Minibinder design against a bacterial PTS EIIA type-2 domain-containing protein

Target sequence: MKILDLIDPQCIKLELESRKKKELAEEMADLLFQSGKIKEKEKVKETMMEREKKGSSGIGEGIAIPHIMSSEVSQTLMAFGQSKKGINFASIDGKPIYLVFLLIGPANDAMLHLKILAKLCRFLHNSLFKEALLNANSKEEIIQAFAEEEKREG

Starting binder: SYLEILYELAREFEREFGSDEDLVQVLEALRSYLESGDDEAYDRAMDKFKNERDISSLLIAVRFYFRSGDEPLFRKALEELLREAIERRRNQ

Co-folded model of the target and the binder:
């Protein structure tokens, strides 16, 4: 499974405007709604906020991987967001986040979410991959970064 | 609790598959982390398995779900981690 196959280019957003957790949930739900992936954006926003109450998906070093189960989608997909300004997300290291990887899928895809998370964490161990995403200025550069890392990891 | 899940699965896997060096190392790293929150000890365990891509990735996933408070996914990730530890041994 390739991570890039989960990301519709319409679900990539550079220069996220959000500065706080609730704003980010709204912005990412809007991204999914405007790309046609969901119909009930308020439901998805609320599910994201409820998930975050269980514990922060901000894993440190500027990265958050929010993950939710929702009947709004029939297949697991990933939305990607990049923030230049930083978002106060209550990450485990107390620092802002700059890269957001939202996983959303139907409830029966839990094993697929695990496999995606494991692979994504391997990609994020590569500082060159992280820097490529942080410094990207176009959706094409984001897509290129995922494609190149997929080749390196094999 | 997360420690109770670990002890339950450890007993099941050791009963079904017997003692295994990789399984013991993984269980010791997890027990230490869940008891003390010692990220450095957990990172050392991940470094020991850095060339075992599946095991190291699953160690990352287990910590992620513990920190994010997702107990059902923590359990699933832990089950897969223990299975990989045993299967790696069988392929040697």

All structures and binding outcomes described here come from computation, and none from experiment.

1. The first variant changes aspartate 43 to glutamate, in binder helix 3, and scores below the starting design, which remains the template. Asp43 has no steady contact with the target, yet the variant cannot be placed reliably. The contacts do not explain this.

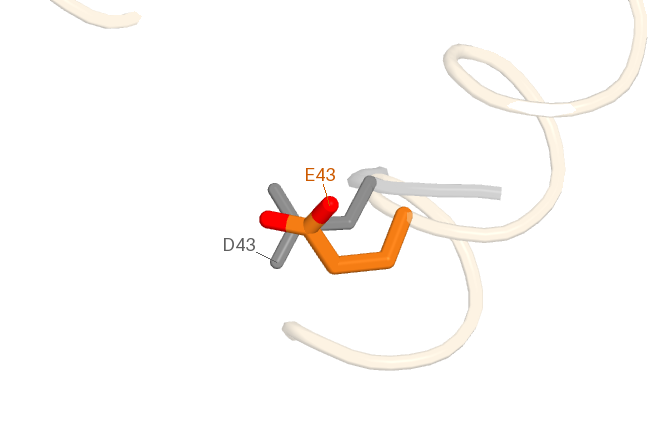
Aspartate 43 to glutamate, overlaid on the template pose with the old side chain gray and the new one orange; no target residue (blue in these close-ups) is near enough to appear. The close-ups each come from a single predicted structure, whose polar contacts are dashed; the text follows the consensus of the predictions, so the two can differ.

2. Alanine 61 to serine and arginine 67 to tyrosine in helix 4, with leucine 73 to aspartate and glutamate 80 to methionine in helix 5, are computed to be unfavorable. In the template, Arg67 rests against target Ile92 and Leu73 against target Ala110, while Ala61 and Glu80 graze target Leu114. The variant's pose is uncertain. Polar groups at 61 and 73 may suit their nonpolar neighbors poorly, but no substitution is tested alone.

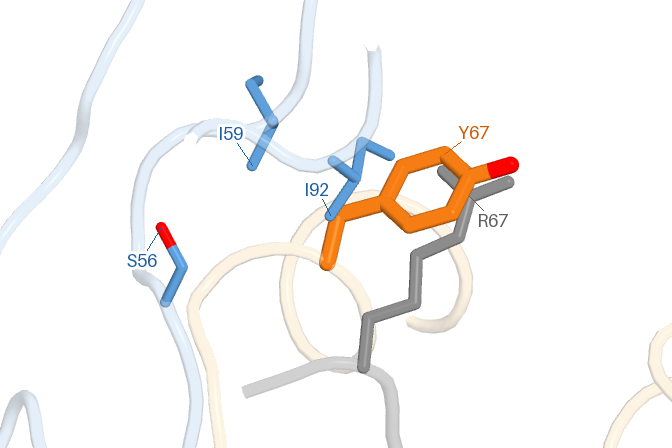
Arginine 67 to tyrosine on the template pose, with target Ser56, Ile59 and Ile92.

3. Phenylalanine 66 to tyrosine, in helix 4, scores about level with the template, which is retained. Neither ring makes steady contact with the target, so the added hydroxyl probably has little to affect.

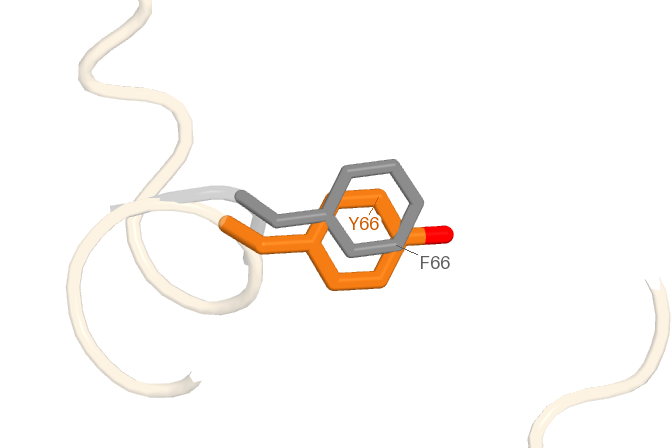
Phenylalanine 66 to tyrosine, with no target residue nearby.

4. Changing aspartate 70 to asparagine, in the loop between helices 4 and 5, gives a poorer predicted binder. Asp70 only brushes target His67, and the variant has no dependable pose. The side chains are similar in size, which suggests that the negative charge matters, perhaps for pairing with the histidine.

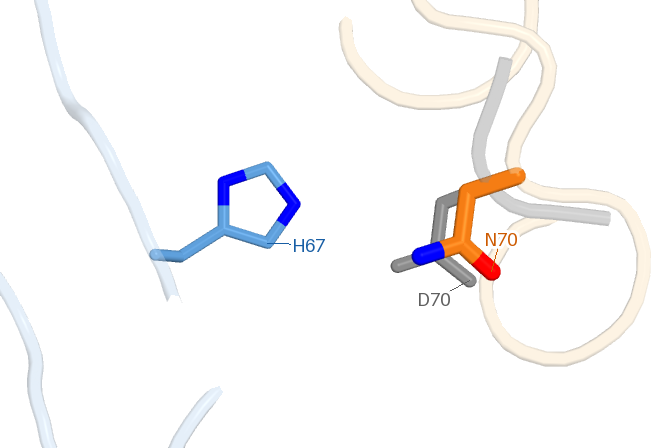
Aspartate 70 to asparagine on the template pose, beside target His67.

5. This variant combines aspartate 47 to glutamate (helix 3), arginine 53 to serine and isoleucine 60 to leucine (helix 4), and lysine 76 to leucine (helix 5). It scores far above the template and replaces it. Arg53 formed a salt bridge with target Glu153 but lay near the like charge of target Arg122; Ser53 sits against that arginine without repulsion. Leu60 keeps the contact with target Cys121 and also reaches Arg122 and His125. Leu76 adds target Leu114 to the Ala110 and Met111 that lysine touched, and binder Ala61 settles onto target Ala118. Position 47 stays out of contact. Less repulsion and better nonpolar packing plausibly share the credit.

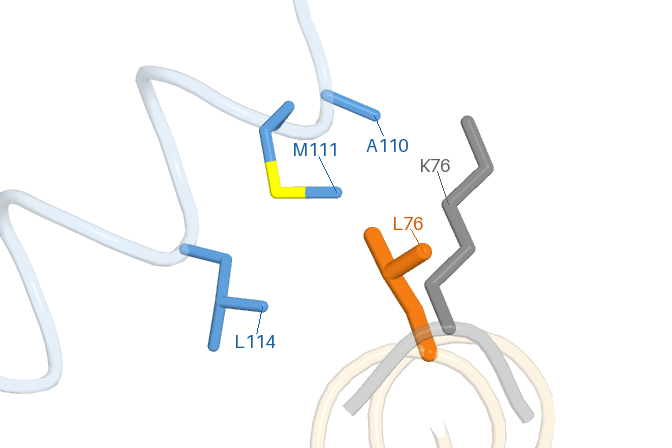
Lysine 76 to leucine, with target Ala110, Met111 and Leu114.

6. Phenylalanine 64 to glutamate, in helix 4, is predicted to destabilize the complex severely. The template's ring nestles among target Ile59, Ile65, His67, Leu117 and Cys121, whereas the variant finds no convincing pose. This largely hydrophobic pocket probably cannot repay the cost of stripping water from a carboxylate.

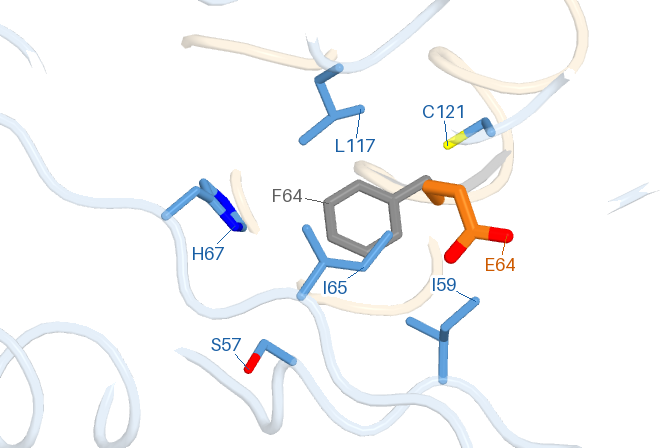
Phenylalanine 64 to glutamate on the template pose, with target Ile59, Ile65, His67, Leu117 and Cys121.

7. A much weaker binder is expected from lysine 50 to isoleucine (loop), serine 57 to methionine and arginine 67 to isoleucine (helix 4), and leucine 73 to glutamine (helix 5). Binder Ser57 fits against target Ala118 and Arg122, and binder Arg67 against target Ile92; Lys50 and Leu73 make only glancing contacts. The variant's placement is unresolved. Methionine may be too bulky at 57, though the other substitutions could contribute.

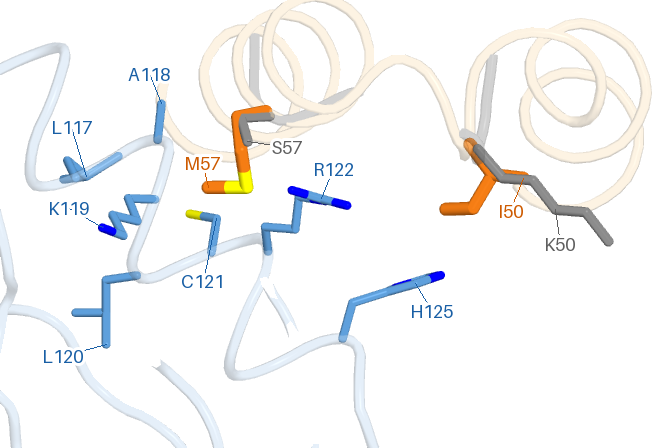
Serine 57 to methionine and lysine 50 to isoleucine on the template pose, near target Ala118, Cys121 and Arg122.

8. Serine 68 to proline (helix 4), glycine 69 to alanine (loop), and leucine 73 to glutamate with glutamate 80 to aspartate (helix 5) score far below the template. The backbone hydrogen bond from position 68 to target Arg51 disappears, as does the light touch of 69 on target Lys54. The binder shifts: Glu73 skims target Met111, and Leu58 leaves target Leu114. Asp80 gains a salt bridge with target Lys115, evidently too little to compensate. Proline may distort the end of the helix.

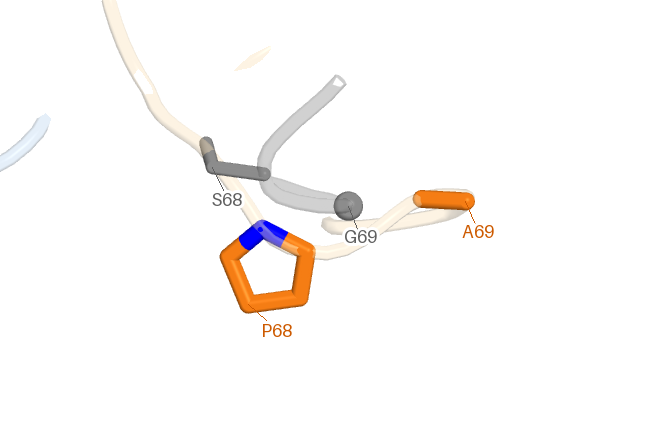
Serine 68 to proline and glycine 69 to alanine, with the old binder overlaid on the new pose and no target residue in range.

9. Serine 53 to asparagine, leucine 58 to tyrosine and phenylalanine 64 to histidine in helix 4, plus aspartate 70 to glutamine in the loop, make a much poorer predicted binder. In the template these positions meet, respectively, target Arg122, Leu114, the hydrophobic pocket and His67, the last through a hydrogen bond. The variant has no trustworthy pose. Positions 64 and 70 are the likeliest causes, since each has already proved sensitive alone.

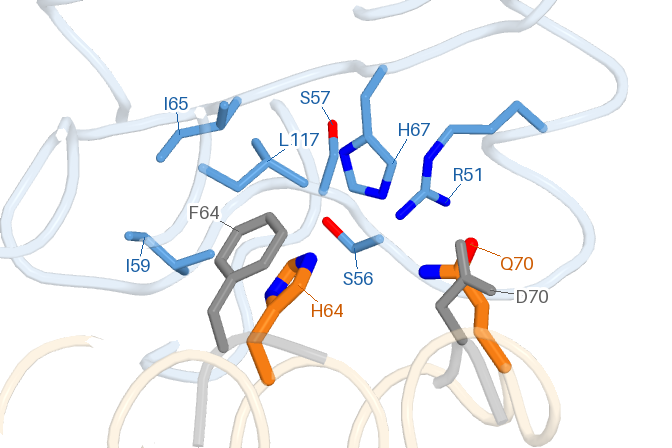
Phenylalanine 64 to histidine and aspartate 70 to glutamine, with target Ile59, Ile65, His67 and Leu117.

10. Alanine 85 to isoleucine, in helix 5, is computed to be strongly favorable, and this variant becomes the template. Neither side chain steadily touches the target, so contacts cannot account for the gain. The larger hydrophobic group might firm up the binder's own fold.

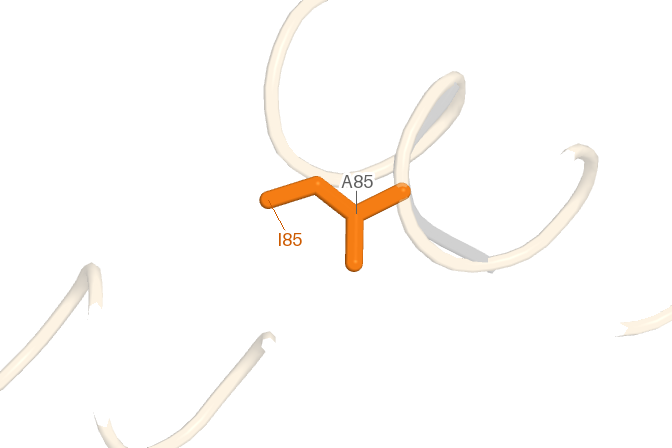
Alanine 85 to isoleucine, with no target residue close by.

11. Within helix 4, serine 56 to alanine, leucine 58 to lysine, leucine 60 to proline and alanine 61 to valine are predicted to destabilize the complex greatly. Binder positions 50 and 56 lose their hydrogen bonds to target Arg122. Lys58 gives up target Leu114, and Pro60 retains only a faint contact with target Cys121. Val61 reaches target Leu117 as well as Ala118, but the lost interactions, and probably a proline-strained helix, appear to outweigh this.

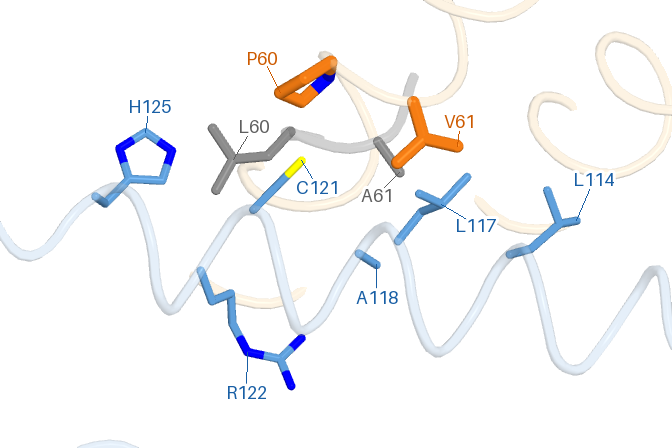
Alanine 61 to valine and leucine 60 to proline, with target Leu117, Ala118, Cys121, Arg122 and His125.

12. With serine 68 to tyrosine, at the end of helix 4, the variant scores far below the template. Serine's backbone hydrogen bond to target Arg51 gives way to ring contacts with target Arg51, Gly55, Ser56, Ser57 and His67, and a hydrogen bond to the His67 backbone. However, binder Lys50, Ser56 and Leu60 lose their interactions with target Arg122. The bulky ring seems to gain local contacts at the expense of the helix's other end.

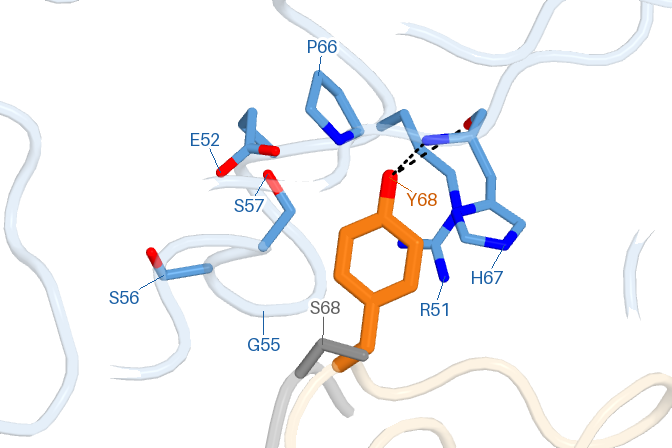
Serine 68 to tyrosine, with target Arg51, Gly55, Ser56, Ser57 and His67.

13. Glutamate 21 to leucine (helix 2), aspartate 43 to glutamate (helix 3), and leucine 58 to tyrosine with tyrosine 65 to phenylalanine (helix 4) are expected to give a stronger binder, which becomes the template. Tyr58 covers target Ala118 as well as Leu114. Phe65 keeps tyrosine's contacts with target His67, Leu114 and Leu117, and may suit the leucines better without a hydroxyl. Binder Phe64 loses target Leu117 and binder Ala77 loses target Leu114, while 21 and 43 remain off the interface. No single substitution can be credited, but Glu43 and Tyr58, both seen in lower-scoring variants, are tolerated here.

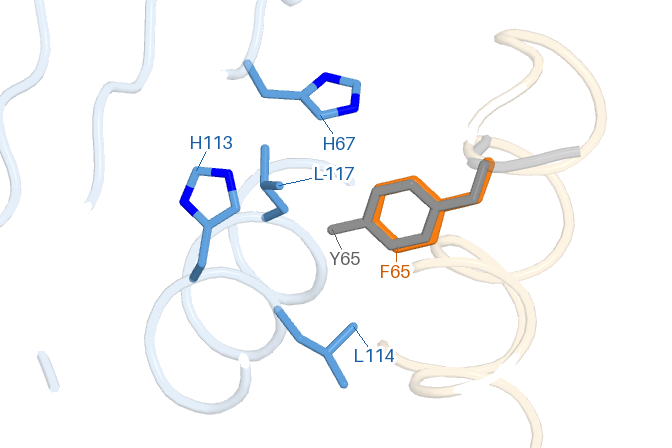
Tyrosine 65 to phenylalanine, with target His67, His113, Leu114 and Leu117.

14. Tyrosine 58 to histidine and alanine 61 to valine (helix 4), with alanine 77 to proline and glutamate 80 to lysine (helix 5), are computed to be highly unfavorable. The template uses these positions to cover or border target Met111, Leu114 and Ala118, and the variant cannot be positioned with confidence. Proline may disrupt helix 5, while histidine offers less nonpolar surface than tyrosine.

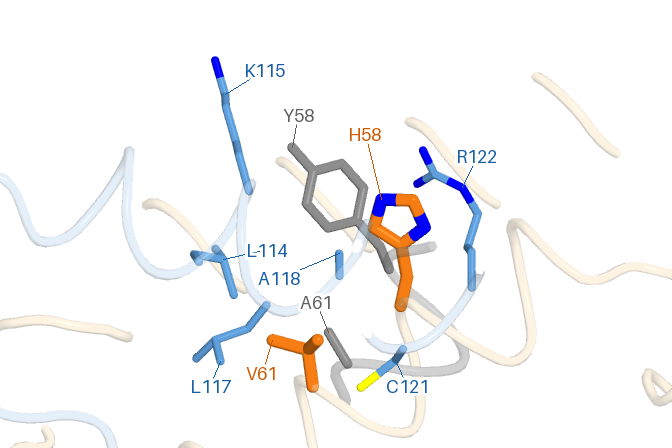
Alanine 61 to valine and tyrosine 58 to histidine, with target Leu114, Leu117 and Ala118.

15. Serine 53 to leucine, serine 56 to methionine and arginine 67 to histidine (helix 4), together with leucine 76 to glutamine (helix 5), yield a far poorer predicted binder. In the template, Ser53 grazes target Arg122, Ser56 hydrogen-bonds to it, and Arg67 leans on target Ile92. No reliable pose emerges for the variant. Methionine cannot replace serine's hydroxyl, and glutamine probably fits the target's Ala110, Met111 and Leu114 patch less well than leucine.

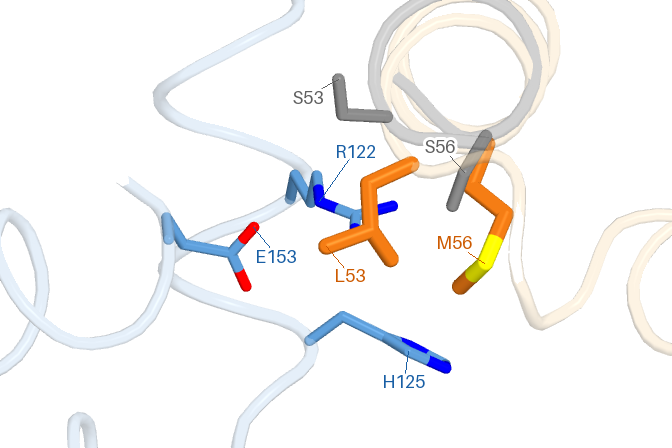
Serine 53 to leucine and serine 56 to methionine on the template pose, with target Arg122, His125 and Glu153.

16. Glycine 69 to phenylalanine, in the loop after helix 4, is expected to weaken binding sharply. Glycine just skims target Lys54, and the variant's pose is uncertain. The turn may need glycine's backbone flexibility, or may lack room for a ring.

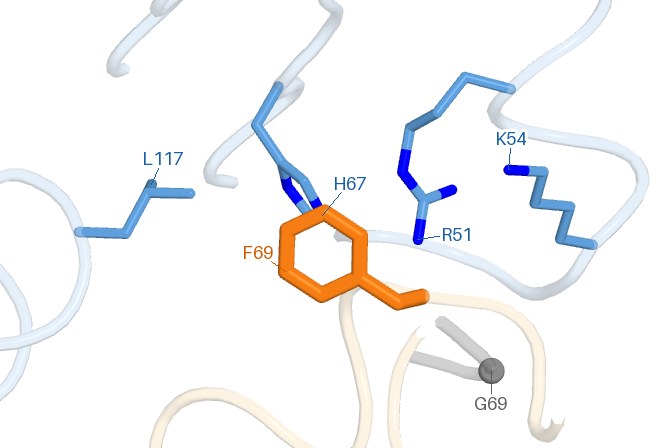
Glycine 69 to phenylalanine on the template pose, with target Arg51, Lys54, His67 and Leu117.

The best design is variant 13, which also carries the substitutions of variants 5 and 10. It scores far above the starting binder, and its interface is predicted with confidence.

Final binder: SYLEILYELAREFEREFGSDLDLVQVLEALRSYLESGDDEAYERAMEKFKNESDISSYLLAVRFFFRSGDEPLFRLALEELLREIIERRRNQ

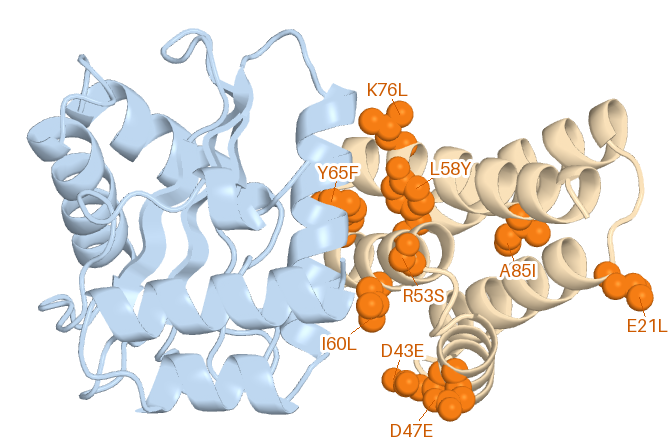
The final complex, with the target pale blue, the binder pale orange and side chains that differ from the start as orange spheres.

The predictions favor a largely hydrophobic face on binder helices 4 and 5. Phe64 fills the pocket formed by target Ile59, Ile65, His67 and Cys121, and Leu60 lies against target Cys121, Arg122 and His125. Aromatic rings at 58 and 65, with leucine at 76, surround target Leu114, while small side chains at 57 and 61 fit against target Ala118. Away from the interface, isoleucine is preferred to alanine at 85.

At the edges, the models favor hydrogen bonds from binder Ser56 and Lys50 to target Arg122, from the Ser68 backbone to target Arg51, and from Asp70 to target His67. Single substitutions argue against a negative charge at 64, bulky rings at 68 or 69, and neutralizing 70. Combined substitutions suggest, less firmly, avoiding helical prolines, a positive charge at 53 and polar replacements for the leucines at the interface.